The target was a condensin-like protein: MIIELDTSLLEIIDNISINQLVFLSLVLDKNQKSHQGITPLIRLVSDSEIQDLIDRNLIQKKDDSKKLMYKPTKELVDKLTPKDILFEQFYTLYPIMVSRPDGTKGFLRSNVKKCRDYYNKLVKGNPDLHNRIITALNFELSDKAMTGKLGYMKTMWKWLTSHEWELIEEQMNINQLETTMLYGTKLR

The starting design was a 67-residue minibinder: DEVFILIEKKKNGDYKYHLNFLLKDKNGNFYLFLATKKYKKEKTLEELLKIRFKKEKKYKKEIKKLQ

Computed backbone of the complex, before any changes:
Amino acid sequence: MIIELDTSLLEIIDNISINQLVFLSLVLDKNQKSHQGITPLIRLVSDSEIQDLIDRNLIQKKDDSKKLMYKPTKELVDKLTPKDILFEQFYTLYPIMVSRPDGTKGFLRSNVKKCRDYYNKLVKGNPDLHNRIITALNFELSDKAMTGKLGYMKTMWKWLTSHEWELIEEQMNINQLETTMLYGTKLR
Amino acid sequence: DEVFILIEKKKNGDYKYHLNFLLKDKNGNFYLFLATKKYKKEKTLEELLKIRFKKEKKYKKEIKKLQ
């Protein structure tokens, strides 16, 4: 018997055993190749290893299955969907929170689900836009840190929906134009 | 990690200092800490550095608590 193992599961799901990897691969196999020899592989997975996958909300029990008694949860399926890579890069860069002088705290990464859905639509099929957004956000963070204006950072949702990168890009272009004019003058 | 101090001289002669901290945790996540301090007399560079390092130490502890 030959089974296909997706080793990317080891990168997506922390701290799983080889037996758990085999079990997840069987659960994720949509065709559920019901071949001789599957039963010995299932026997290698302990009840505690299966329970761990249930406790972590990666698999769930089927009520009326004559095959493997488990199916993937929506959470597992969502983790395996590649659509989130670009958003995860943006999300990691966006500041988590601000602590203000009056002692109040603001969470800047709020509304994650809405931001993810919006970002995925925004950059769908357009990796150049994603790169523009990342470049603009990096510029803004550096500029505001160097000018003492970090308190003007918007929440992630407001930043995305106002298309803030376009405003920041205008500032970046003005700075480049001024530098170019000064450099050209000195060359004469 | 970046720290910036903006100095504002008030009309009444007071000096207001705006401290801006852009701090990272071990995973590269950014945290923004803003503080203000107001004094009757202008602070020396040594005094500002003392205030800066005391605040930075406090904020780094707060970051660890959030993990």

No experiment stands behind the structures or binding outcomes below; all are predictions.

The first step was Phe30→Asn, on the binder's third strand. The phenylalanine had rested against target Leu93, Pro95 and Leu141, its backbone hydrogen-bonded to that of Ile96. Predicted affinity went sharply up, and the variant became the current lead. Asn30 kept the backbone pairing and the Pro95 contact while adding a hydrogen bond to the target backbone at Leu93. A small amide probably suited this available backbone better than a bulky ring did.

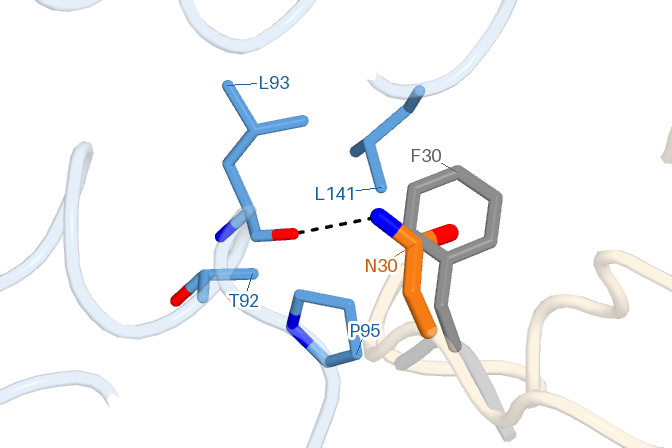
Phe30→Asn, with the old side chain in gray, the new one in orange, and target Thr92, Leu93, Pro95 and Leu141 in blue. Here and below, any dashes link polar atoms that lie close in one sampled model; only those that persist from model to model count as bonds in the text.

Leu6→Pro changed a residue on the binder's first strand that had touched target Thr147 and Arg188. Benchmarked against the current lead, the variant ranked far lower for predicted binding. Pro6 met target Met146 and Thr147, but the binder shifted, separating its Phe4 from target Ala145 and its Thr36 from target Pro101. Proline restricts the backbone and lacks an amide hydrogen, so it probably distorted the strand.

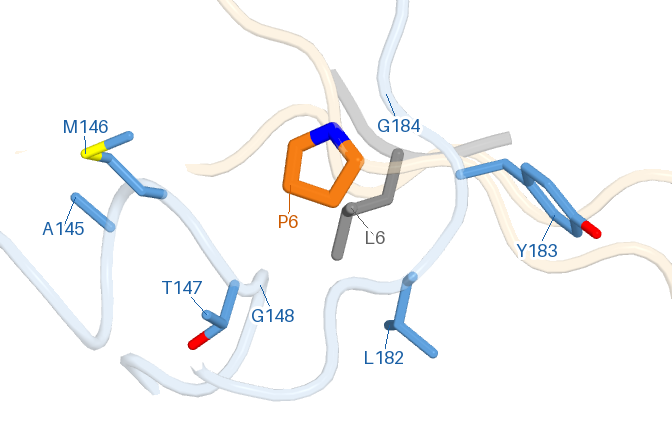
Leu6→Pro, with target residues including Ala145, Met146, Thr147 and Gly148.

Asn30→Tyr replaced the binder amide that bonded to the backbone of target Leu93 and lay against Pro95. Binding-wise, the variant was predicted to be impaired, so Asn30 stayed. The tyrosine contacted both target residues and kept the backbone pairing with Ile96, but the bond to Leu93 was gone. Again, a ring seemed less suitable here than a compact polar group.

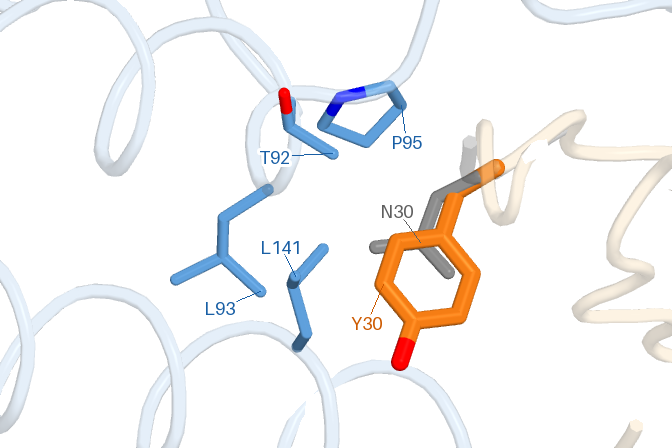
Asn30→Tyr beside target Thr92, Leu93, Pro95 and Leu141.

Further along the third strand, Phe33→Thr altered a residue that had leaned on target Ser99. Set against the current lead, the variant showed far inferior computed binding. It could not be placed reliably on the target, leaving its contacts unknown. The ring may have supported the binder's fold as well as the interface, since its modest target contact hardly explained so large a loss.

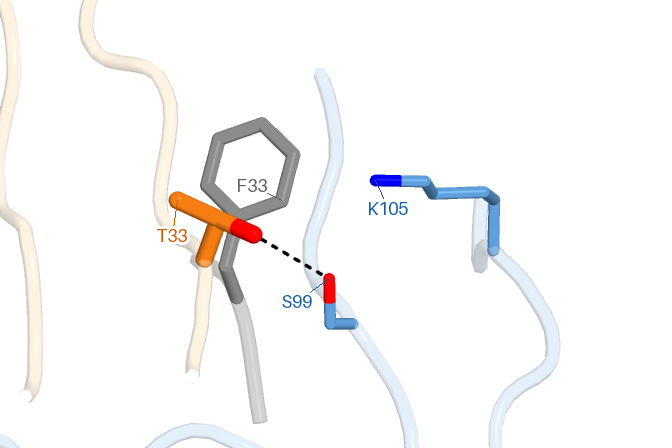
Phe33→Thr with target Ser99 and Lys105.

Ala35→Val enlarged a third-strand residue that only grazed target Pro101. This mutation was expected to weaken the complex and was not kept. Valine made no more of that contact, while binder Leu32 lost touch with target Met153. The branched side chain may have nudged the strand, a reminder to look beyond the mutated position.

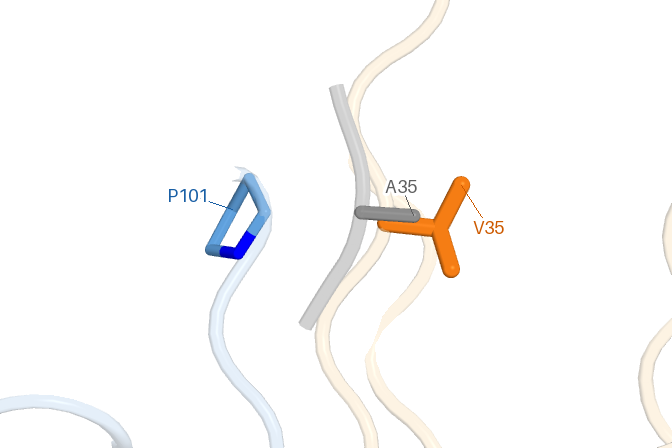
Ala35→Val near target Pro101.

Phe4→Tyr added a hydroxyl to a first-strand ring that sat against target Ala145 and Met146. The affinity prediction went up, and this variant, carrying Tyr4 and Asn30, became the current lead. Tyrosine preserved both contacts and also reached target Gly184. Its longer, polar tip plausibly extended the interface without sacrificing the ring's packing.

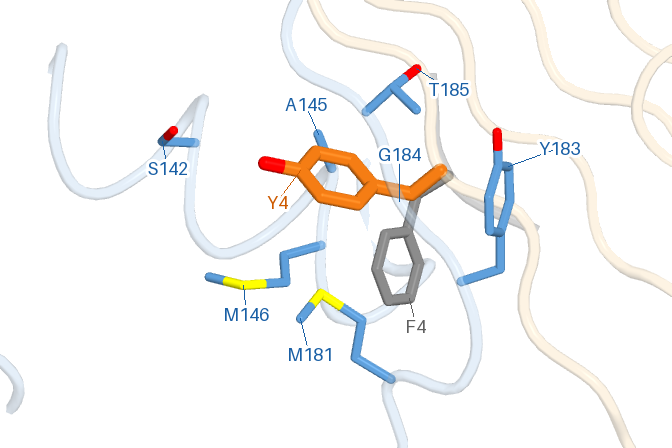
Phe4→Tyr, with target residues including Ala145, Met146, Tyr183 and Gly184.

In the binder's helix, Leu45→Met exchanged a side chain that had contacted target Tyr183. Compared with the current lead, the variant ranked lower for modelled binding. Methionine found no consistent partner on the target, and binder Leu6 lost its contact with target Thr147. Both side chains are hydrophobic, but the more flexible methionine may have held this region less firmly.

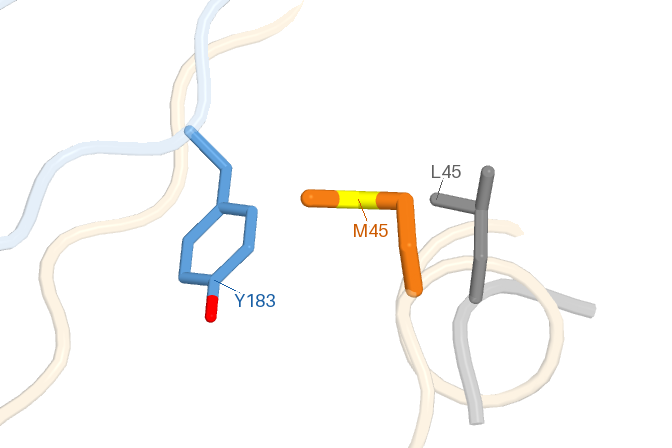
Leu45→Met with target Tyr183.

Glu2→Gln removed the charge from a first-strand residue that had hydrogen-bonded to target Ser142 and lain against both it and Lys186. In binding terms, the variant was predicted to be severely impaired. Gln2 merely brushed Ser142, and binder Leu6 parted from target Gly148, although binder Arg52 gained a hydrogen bond to the backbone of target Arg188. The carboxylate was probably the better acceptor for the serine, and the nearby lysine may have favored its negative charge.

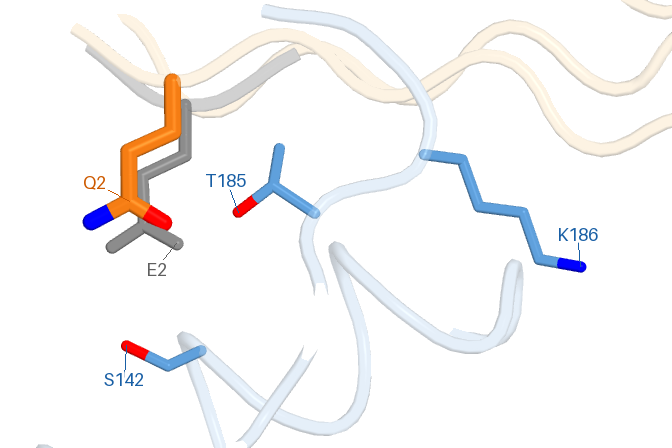
Glu2→Gln beside target Ser142, Thr185 and Lys186.

Asn29→Trp came next, at a third-strand position that touched target Ile96 and hydrogen-bonded to Arg109. When it was set against the current lead, its computed binding was inferior. Tryptophan spread across target Thr92, Ile96 and Arg109 without making the hydrogen bond, and binder Glu2 lost its packing against target Ser142. The added surface apparently did not repay those losses.

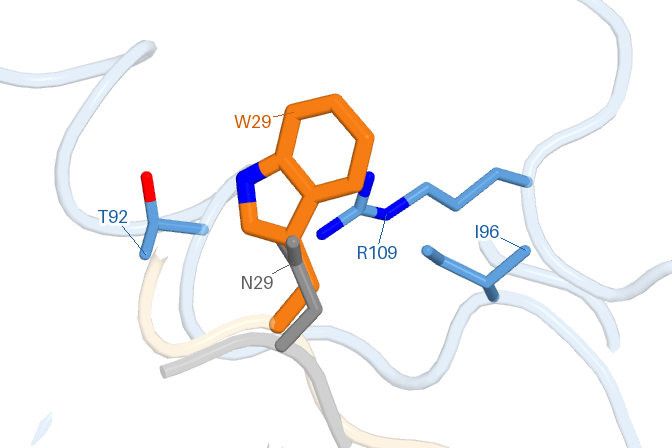
Asn29→Trp with target Thr92, Ile96 and Arg109.

Leu32→His changed the middle of the third strand. The leucine had nestled among target Pro95, Val98, Leu150 and Met153, while its backbone paired with Met97 and Ser99. The mutation was expected to weaken the complex greatly. Histidine retained the pairing and added hydrogen bonding with Ser99, but lost Pro95 and Met153. Elsewhere, gains such as a backbone bond from binder Val3 to target Leu187 came with losses, including binder Glu2's hold on target Ser142. A polar ring was probably a poor match for this hydrophobic pocket.

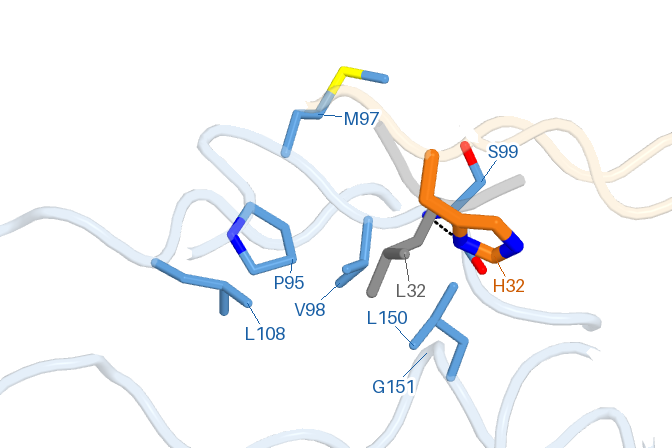
Leu32→His among target residues including Pro95, Met97, Val98, Ser99 and Leu150.

The next step, Asn30→His, returned to the binder residue that lay on target Pro95 and bonded to the Leu93 backbone. Predicted affinity went down, and asparagine was retained. Histidine preserved those interactions and the pairing with target Ile96, and also packed against Leu93, so the contacts alone did not explain the drop. With all three rings ranking below asparagine, small size may have mattered alongside hydrogen bonding.

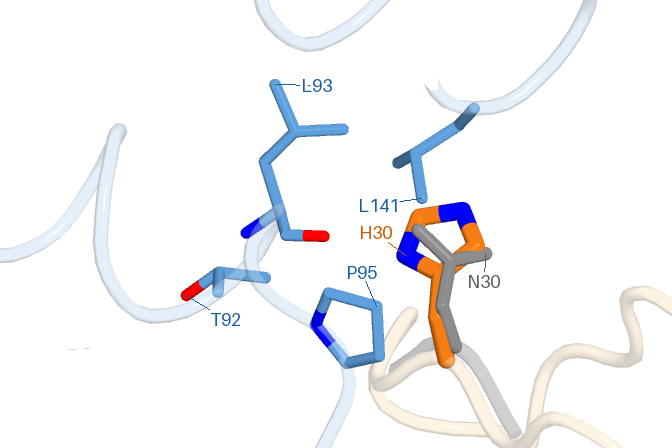
Asn30→His beside target Thr92, Leu93, Pro95 and Leu141.

Leu34→Gln put an amide on the third strand where leucine had touched target Val98, Pro101 and Leu150 and paired its backbone with Ser99. Benchmarked against the current lead, the variant ranked higher for predicted binding and took its place, with Gln34 joining Tyr4 and Asn30. Glutamine traded the Val98 contact for target Arg100, kept the others, and hydrogen-bonded to the backbone of target Gly148 and Gly151. It was probably long enough to pack with its stem while its tip engaged loop groups that leucine could not.

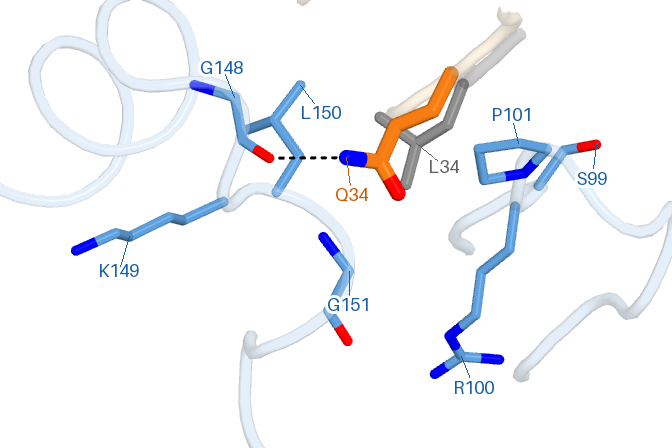
Leu34→Gln, with target residues including Ser99, Arg100, Pro101, Gly148, Leu150 and Gly151.

Asn29→His revisited the binder's contact with target Ile96 and its hydrogen bond to Arg109. Binding-wise, the variant was predicted to be essentially unchanged, and the current lead kept Asn29. Histidine lay against target Thr92, Ile96 and Arg109, as tryptophan had, but also maintained the hydrogen bond. This suggested that the bond mattered more than the extra packing.

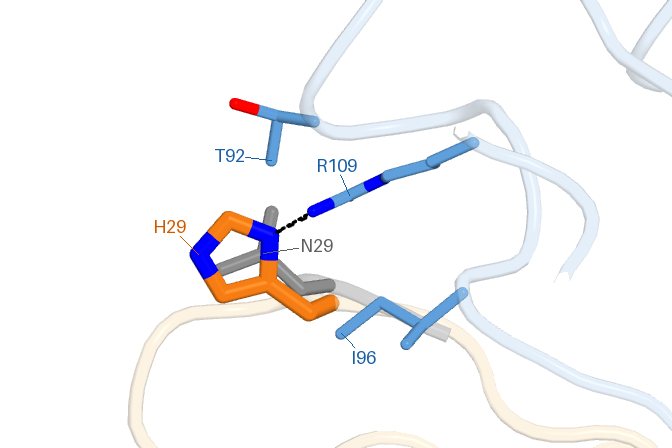
Asn29→His with target Thr92, Ile96 and Arg109.

Asn29→Asp placed a negative charge at the same position, where the amide had met target Ile96 and Arg109. Set beside the current lead, the variant was inferior in modelled binding. Aspartate still touched Ile96 and formed a salt bridge with Arg109, so the contacts offered no clear explanation. Perhaps the bridge did not offset the cost of stripping water from a charged group.

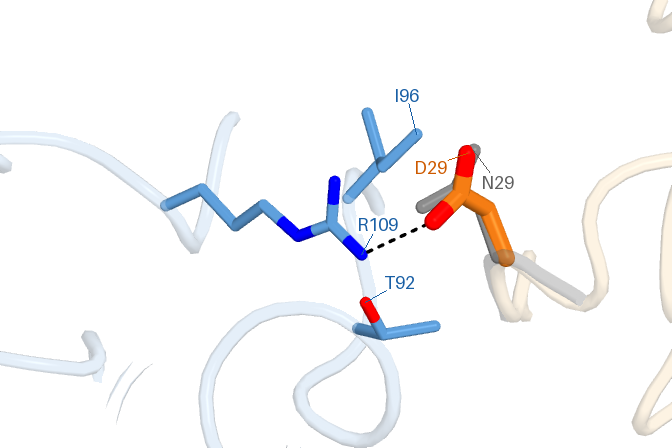
Asn29→Asp near target Thr92, Ile96 and Arg109.

Leu32→Glu substituted an acid for the binder leucine that sat among target Pro95, Val98, Leu150 and Met153. The complex was expected to be much weaker, so Leu32 remained. No dependable binding arrangement emerged for the variant. Burying a charge among nonpolar groups is costly, and together with the histidine result this pointed to a need for a hydrophobic side chain.

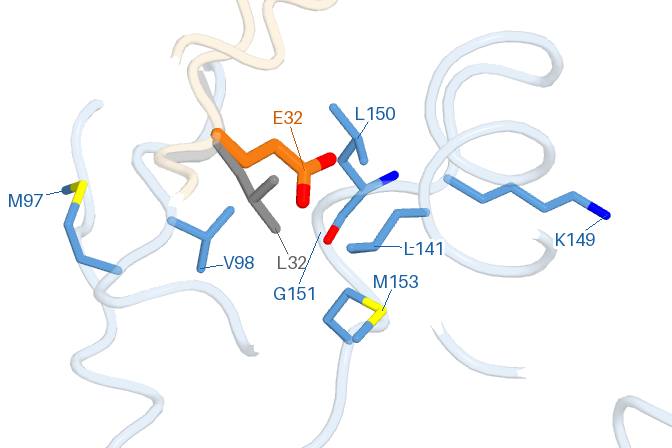
Leu32→Glu, overlaid on the earlier design's pose, with target residues including Val98, Leu141, Leu150 and Met153.

On the binder's second strand, Asn20→Tyr replaced a residue lying against target Ala145 and Gly148. Predicted affinity fell steeply. Tyrosine touched target Gly148 and Leu150, but binder Gln34 lost its hydrogen bond to the Gly148 backbone, and binder Thr36 came away from target Pro101. The large ring probably crowded the loop that Gln34 engaged.

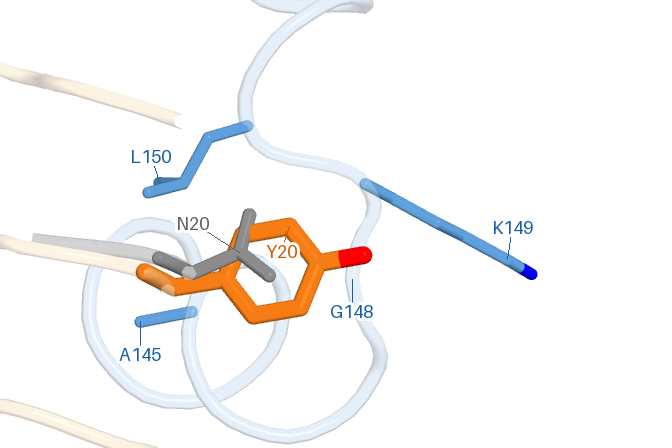
Asn20→Tyr with target Ala145, Gly148, Lys149 and Leu150.

The best design overall carried Phe4→Tyr, Phe30→Asn and Leu34→Gln. It ranked far above the start for predicted binding, and its interface was modelled with confidence.

Its sequence was: DEVYILIEKKKNGDYKYHLNFLLKDKNGNNYLFQATKKYKKEKTLEELLKIRFKKEKKYKKEIKKLQ

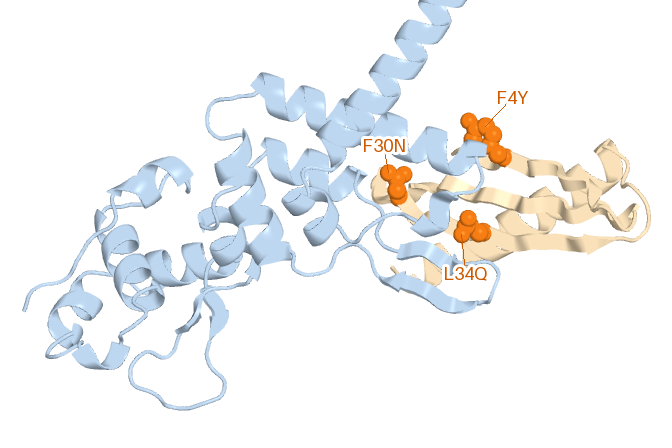
The whole final complex, with the target in pale blue, the binder in pale orange, and the side chains that differ from the start as orange spheres.

Taken together, the predictions favored a binder whose third strand paired, through the backbones of positions 30, 32 and 34, with target Ile96, Met97 and Ser99. Along that strand they preferred a neutral hydrogen-bonding residue at 29 for target Arg109, a small amide at 30 for the target Leu93 backbone, and leucine at 32 for the hydrophobic pocket. They also favored phenylalanine at 33, glutamine at 34 to reach the backbone of target Gly148 and Gly151, and a small alanine at 35.

Away from that strand, they favored binder Glu2 beside target Ser142, Tyr4 against target Ala145 and Met146, a compact Asn20, and leucines at binder positions 6 and 45. The changes they most strongly disfavored were proline at 6, a polar or charged residue at 32, threonine at 33, a bulky ring at 20 and loss of the charge at 2. They also argued against rings at 30 and against tryptophan or aspartate at 29, even where these brought new contacts.